How can a small helical protein grip a surface that mixes exposed aromatic rings with both acidic and basic side chains? That was the problem posed by this site on the HicB family antitoxin of a type II toxin-antitoxin system from Lactobacillus helveticus.

Target sequence: MILYFEKFHKNSDNQYEVSFPDLEPYAATYGDTLEEAIQSAHDSLTGYLLTEEDFHEEVPTPTDDPEKFKLKEPNFLVPVQVDLQLEREKEENKLVKKKL

Starting minibinder, 70 residues: PTPEETLDEIERILDTVTDAEELERLMEEKVGQVLRELEEKPLPPIKRIHAFVKLRRYMVLGEKAIEVLQ

Predicted structure:
């Protein structure tokens, strides 16, 4: 399990823009609704982390104190937790399925 | 088509194509298409970053899928 804070910004088109302050600009995404943006952020973070692992790259250590991010209102933080081992297993199962 | 639409096509190709040579050909075509679309059409910065992150992931998955199918 790995946890990063994601930062939400609602833009002038009422879309939720999502960035990861510890990973900026990487894994950034968006959604038309809060629910869509949360799901898109999980998918984007998962894909980014799996790709960095595939290239044997290290990623920044997550910041554990959200007060360190110094957000501007009305932006807000949401914690995102990824089970990277589980997500890797899902990917490998999908590849085995193609072979069959 | 928009970069988002072409990326959706890449996802479908990764899910459905089972011939290694065809998958390689389609991936090369669609990846090139996304890159051209990103150059031709200005996007808000967040959408541009999202497209590159997604494209990078799909390229890795494509290479893995081709290897498995060979």
């Amino acid at each position: 399990m790995i946890l990063y804070f994601e930062k939400f910004h609602k833009n002038s088109d009422n879309q939720y823009e999502v960035s990861f302050p510890d990973l900026e600009p990487y894994a950034a995404t968006y959604g038309d609704t809060l629910e869509e943006a949360i799901q898109s952020a999980h998918d984007s973070l998962t894909g980014y982390l799996l790709t960095e692992e595939d290239f044997h790259e290290e990623v920044p250590t997550p910041t554990d104190d959200p007060e360190k991010f110094k957000l501007k209102e009305p932006n807000f933080l949401v914690p995102v937790q990824v089970d990277l081992q589980l997500e890797r297993e899902k990917e490998e199962n999908k590849l085995v399925k193609k072979k069959l | 088509p928009t970069p988002e639409e072409t990326l959706d096509e890449i996802e479908r190709i990764l899910d459905t194509v089972t011939d290694a040579e065809e998958l390689e050909r389609l991936m090369e075509e669609k990846v090139g298409q996304v890159l051209r679309e990103l150059e031709e059409k200005p996007l808000p910065p967040i959408k541009r970053i999202h497209a590159f992150v997604k494209l990078r992931r799909y390229m890795v998955l494509g290479e893995k899928a081709i290897e498995v199918l060979q």

All structures and effects on binding were computed from a model's assessment of the interface, not measured. Each candidate was built on, and compared with, the template, meaning the best design so far. Residues belong to the binder unless marked as the target's.

## Candidate 1: R57V

R57, on helix 3, lay against target G47 and L50, hydrogen-bonded to target T51 and formed salt bridges with target D54 and E91. In silico, the R57V variant's affinity declined sharply relative to the template. No reliable binding mode emerged, probably because valine had neither the reach nor the charge for that network.

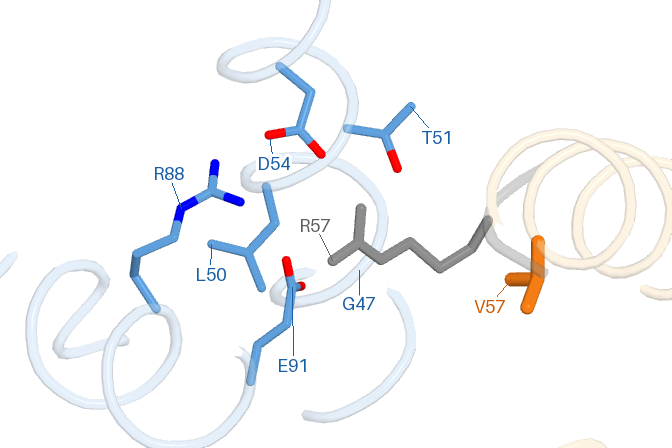
R57V overlaid on the template's pose near target T51, D54 and E91, with the old side chain gray, the new one orange and target residues blue. Throughout, dashed lines are the polar contacts of just the one model drawn; some don't hold up in repeat predictions, and the text doesn't count them.

## Candidate 2: I49M

I49, on helix 3, rested on target P25 and A28. If I49M were made, binding would probably be about the same. Methionine kept those partners, suggesting that either nonpolar shape could serve.

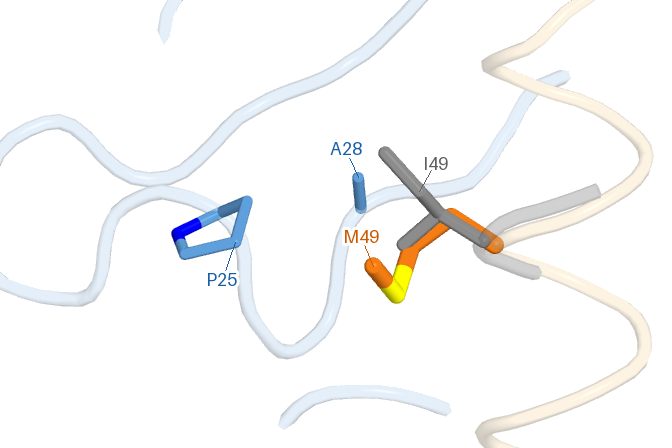
I49M beside target P25 and A28.

## Candidate 3: D15E

D15, on helix 1, formed a salt bridge with target K94. The way I see it, D15E was a non-event for predicted binding. Glutamate merely grazed target K98, while E4 gained a hydrogen bond to target Y30. The bridge seemed dispensable, or its loss was offset.

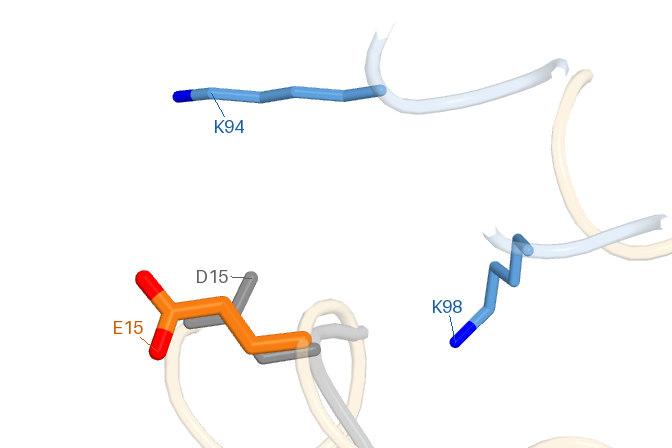
D15E with target K94 and K98.

## Candidate 4: V60E+V68F

Along helix 3, V60 touched target F55, and V68 met target L95 and K99. Computed affinity fell far below the template's, and the binder could not be placed with confidence. Charge beside an aromatic ring, crowding by phenylalanine, or both could have been responsible.

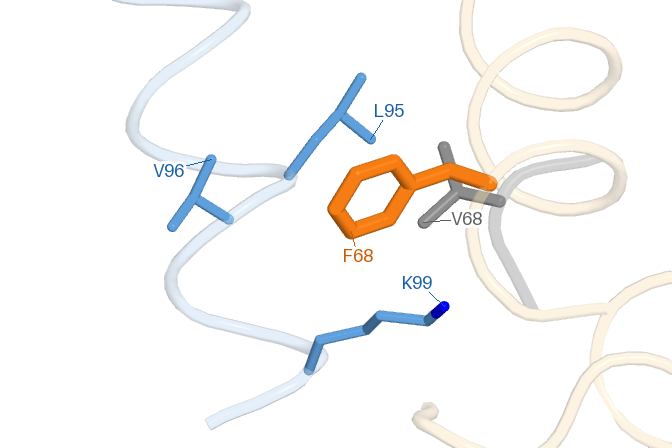
V68F among target L95, V96 and K99.

## Candidate 5: H50V+V68D

H50, on helix 3, hydrogen-bonded to target T29 and lay against target Y30, while V68 touched target L95 and K99. With H50V+V68D, binding would probably be severely compromised. No convincing complex formed, perhaps because valine could not supply the hydrogen bond or aspartate disrupted a nonpolar contact.

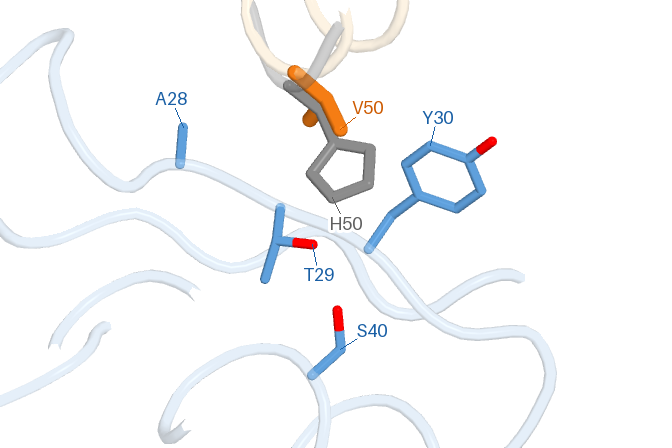
H50V near target A28, T29 and Y30.

## Candidate 6: I46V

I46, early in helix 3, contacted target strand residues E17 and A28. I read I46V as a predicted gain for binding, and it became the template. Valine kept those contacts and added target T29. E4 gained a hydrogen bond to target Y30, although K64 lost its bridge to target E91. The smaller side chain may have let the helix settle against the strands.

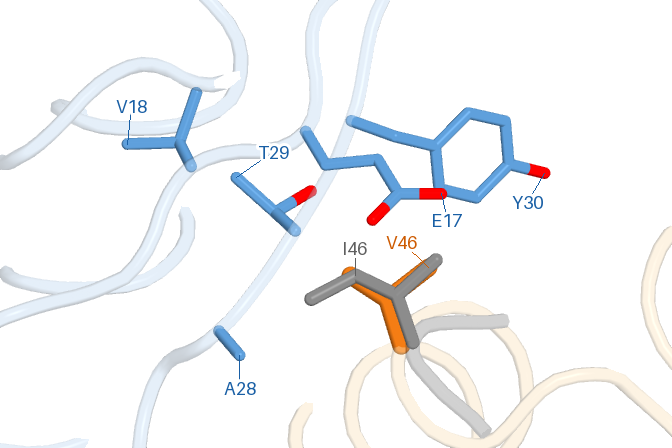
I46V against target E17, A28 and T29.

## Candidate 7: T16F+L61E

T16, on helix 1, brushed target K98, and L61, on helix 3, leaned on target E91. The T16F+L61E variant's modelled affinity dropped steeply, leaving no dependable pose. Repulsion between glutamates was a plausible cause, though the added phenylalanine could also have contributed.

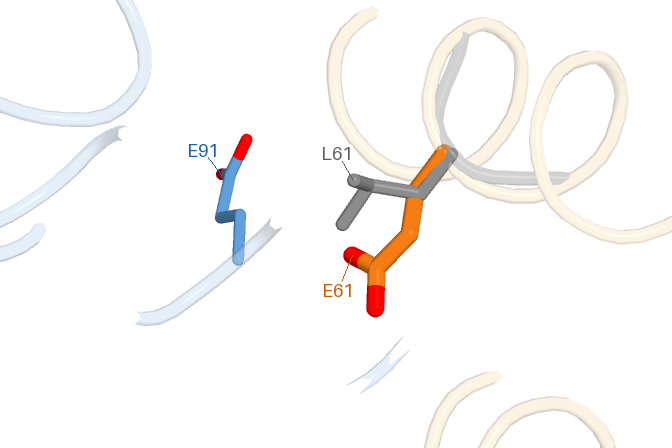
L61E overlaid on the template's pose beside target E91.

## Candidate 8: V17I+Q33E

The backbone of loop residue V17 hydrogen-bonded to target K98, whereas Q33, on helix 2, had no regular target partner. Making both mutations would probably weaken binding greatly. The binder's placement became uncertain, which the original contacts did not readily explain.

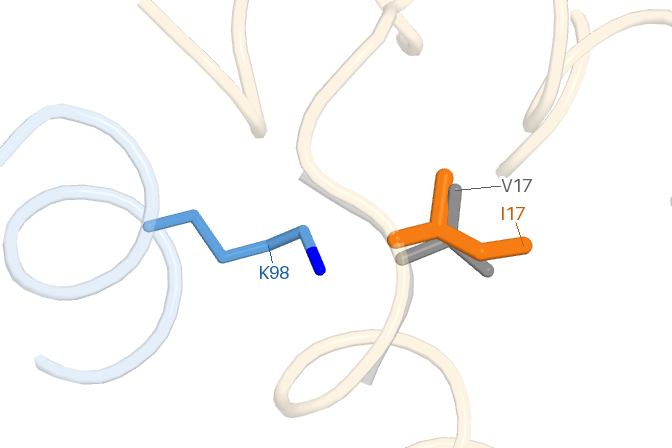
V17I overlaid on the template's pose near target K98.

## Candidate 9: R57Q

R57 linked target T51, D54 and E91. To my eye, R57Q was a large loss for predicted binding. Glutamine retained only the contact with target G47, although K64 regained its bridge to target E91. As with valine, a shorter, neutral side chain apparently could not satisfy this acidic patch.

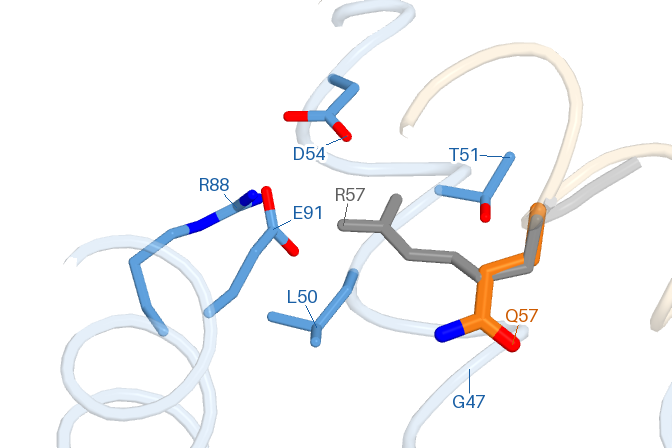
R57Q with target G47, T51, D54 and E91.

## Candidate 10: L69Y

L69, at the end of helix 3, lay along target K98. In silico, L69Y lowered affinity. Tyrosine touched target K98 and K99, and D15 gained a bridge to that K98, but V17 and A65 lost hold of it, and K64 left target L95. The bulky ring may have unsettled its neighbours.

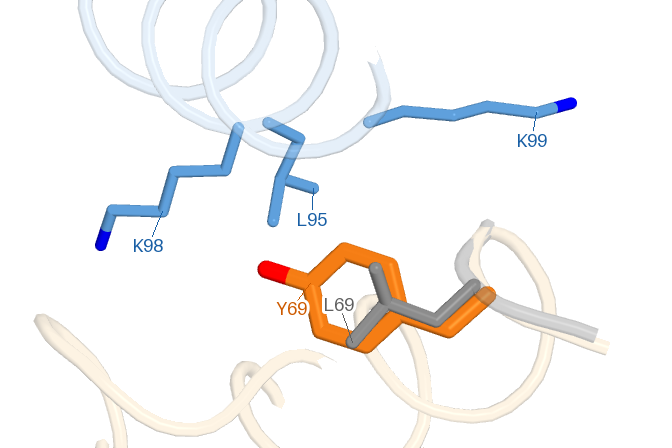
L69Y beside target L95, K98 and K99.

## Candidate 11: R56K+R57Q

R56, on helix 3, touched target T51 and paired with target E52, while R57 bridged target D54 and E91. With both mutated, binding would probably suffer badly. Lysine preserved its predecessor's contacts, but glutamine again reached only target G47. R57Q alone had been enough for a large predicted loss.

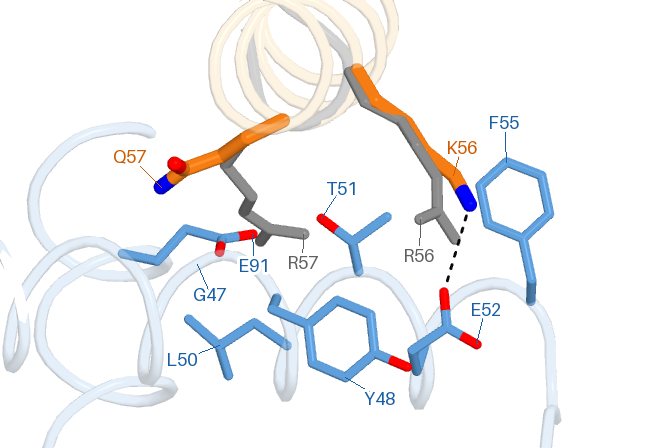
R56K+R57Q near target G47, T51, E52 and F55.

## Candidate 12: L14E

L14, on helix 1, hydrogen-bonded through its backbone to target K98. I would call L14E a heavy loss for computed binding. No trustworthy pose remained. Since glutamate offered the same backbone, the leucine side chain may have been supporting the binder's own fold.

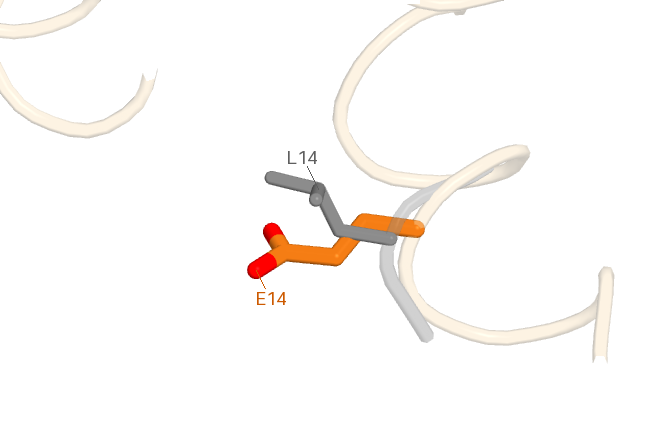
L14E overlaid on the template's pose, with no target residue close enough to draw.

## Candidate 13: L43I

L43, in the loop before helix 3, made no lasting target contact. The L43I variant's predicted affinity improved, making it the new template. Isoleucine also stayed off the target, but V53 gained contact with target Y48, hinting at an indirect adjustment of the helix.

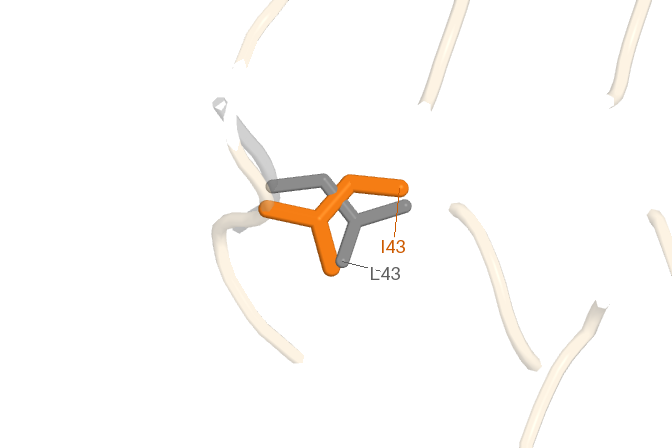
L43I, with no target residue within drawing range.

## Candidate 14: K47R

K47, on helix 3, rested against target Y30. If K47R were made, binding would probably be compromised. Arginine kept both the charge and the partner, so the contacts left this decline unexplained.

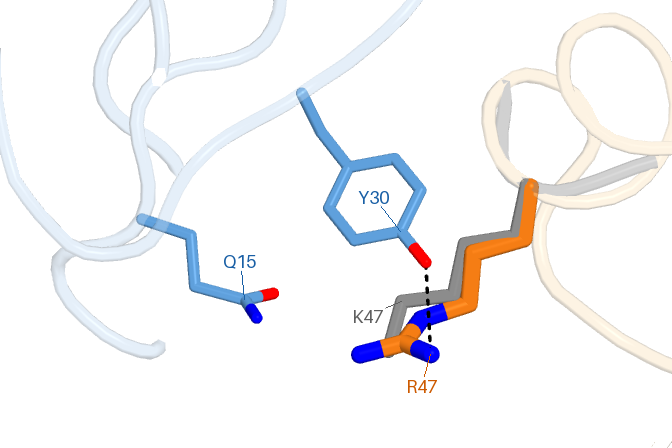
K47R with target Q15 and Y30.

## Candidate 15: R57K+L61V

R57 engaged target T51, D54 and E91, and L61 also touched the last of these. As I see it, R57K+L61V was a major loss for predicted binding. Lysine still bridged target E91 but missed target T51 and D54, while valine only skimmed target E91 and L95. Charge alone may not have replaced arginine's branched, hydrogen-bonding tip, though neither mutation was tested separately.

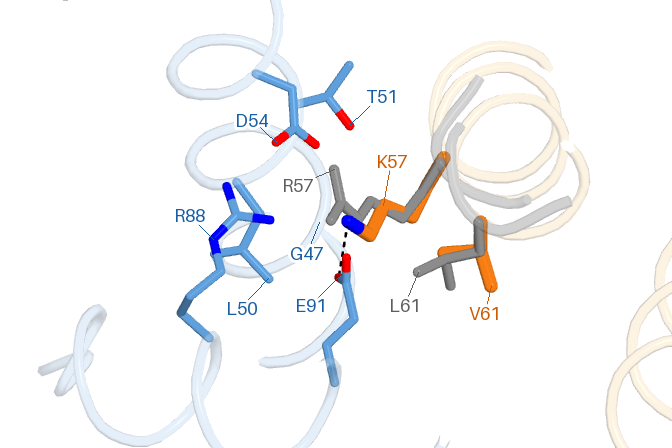
R57K+L61V near target T51, D54 and E91.

## Candidate 16: H50T

H50 lay across target T29 and Y30, hydrogen-bonding to the former. Modelled affinity declined sharply with H50T. Yet threonine kept those contacts and added a hydrogen bond to the backbone of target A28. The contacts gave no explanation, though histidine's ring may have filled the space better.

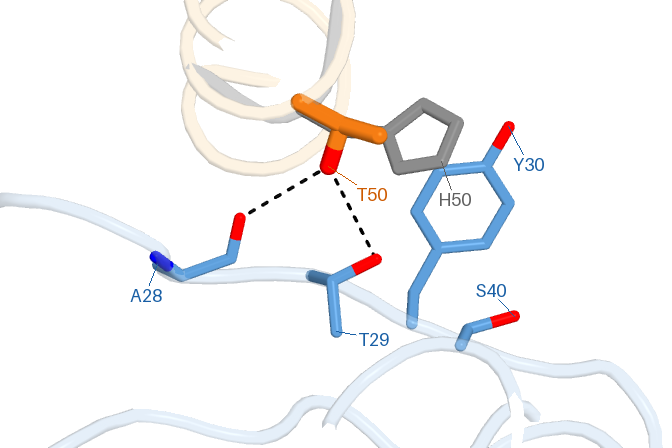
H50T against target A28, T29 and Y30.

## Candidate 17: V60S+A65S

On helix 3, V60 touched target F55 and A65 touched target K98. With serine at both positions, binding would probably be much weaker. S60 traded its aromatic partner for a hydrogen bond to target D54, while S65 kept its contact. V17 lost target K98, and V53 lost target S44 and Y48. Reduced nonpolar packing seemed a likely cause, without implicating either serine alone.

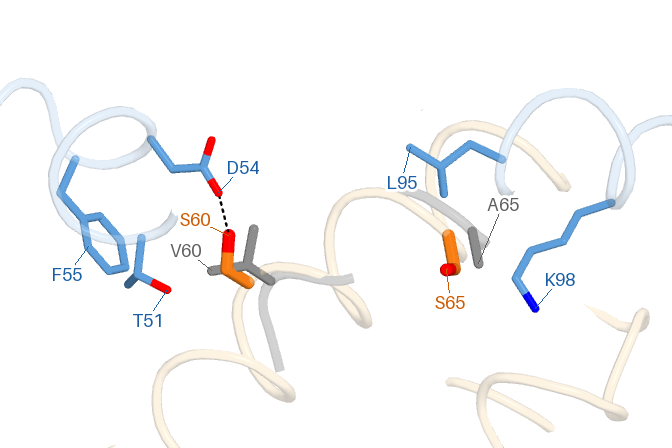
V60S+A65S with target D54, F55 and K98.

## Candidate 18: L69E

L69 sat against target K98. In my reading, L69E was a large predicted loss for binding. Glutamate only grazed target K99, while K64 parted from target L95 and A65 from target K98. D15 gained a bridge to target K94. Together with L69Y, this suggested that a modest nonpolar group suited lysine's hydrocarbon stem better than a ring or an opposite charge.

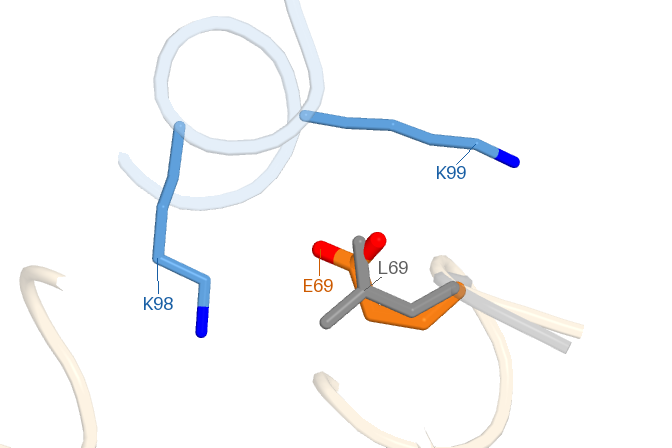
L69E beside target K98 and K99.

## Candidate 19: K41Q+F52T

Neither K41, in a loop, nor F52, on helix 3, consistently touched the target. In silico, K41Q+F52T improved affinity, and it became the template. The new residues made no stable target contacts either, but E4 settled against target Y30 and I49 reached target A27, while V46 left target A28. The effect was presumably indirect and could not be assigned to either mutation.

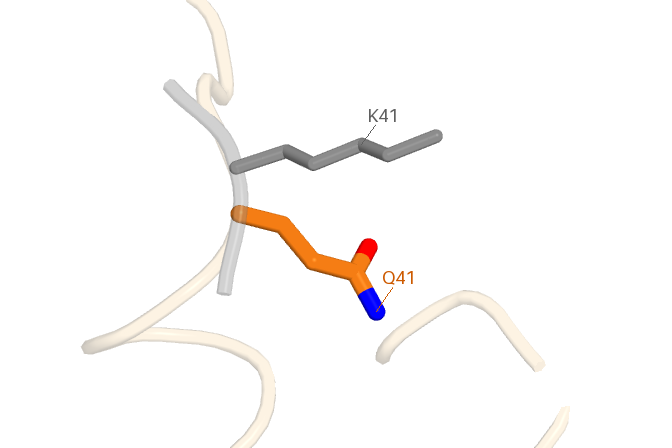
K41Q, with no target residue near enough to show.

## The resulting design

The best design carried K41Q+L43I+I46V+F52T. It was predicted to bind far better than the start, with a confidently modelled interface.

Final sequence: PTPEETLDEIERILDTVTDAEELERLMEEKVGQVLRELEEQPIPPVKRIHATVKLRRYMVLGEKAIEVLQ

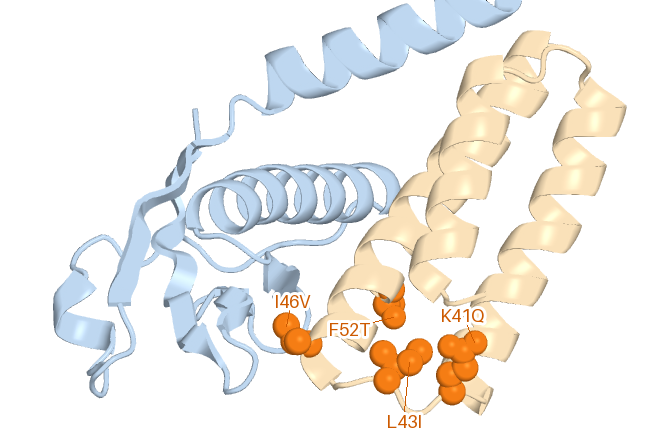
The final complex, with the target pale blue, the binder pale orange and the side chains of K41Q+L43I+I46V+F52T as orange spheres.

The predictions favored an interface carried by helix 3, centred on arginine at 57 to engage target T51, D54 and E91. R56 and K64 supplied further positive charge to the target's acidic residues. Against the target strands, they favored valine at 46, lysine at 47 and histidine at 50, with isoleucine or methionine at 49. Along the target helices, nonpolar V53, V60, L61, A65, V68 and L69 provided the packing, although only 69 was mutated alone.

The predictions argued against shortening or neutralizing R57, replacing H50 with a small branched residue, or putting acidic or bulky groups on that nonpolar face, even beside target lysines. They also favored keeping leucine at 14, whose backbone joined that of V17 in holding target K98. Predicted gains came from trimming position 46 and adjusting residues outside the contact surface, while leaving the central residues in place.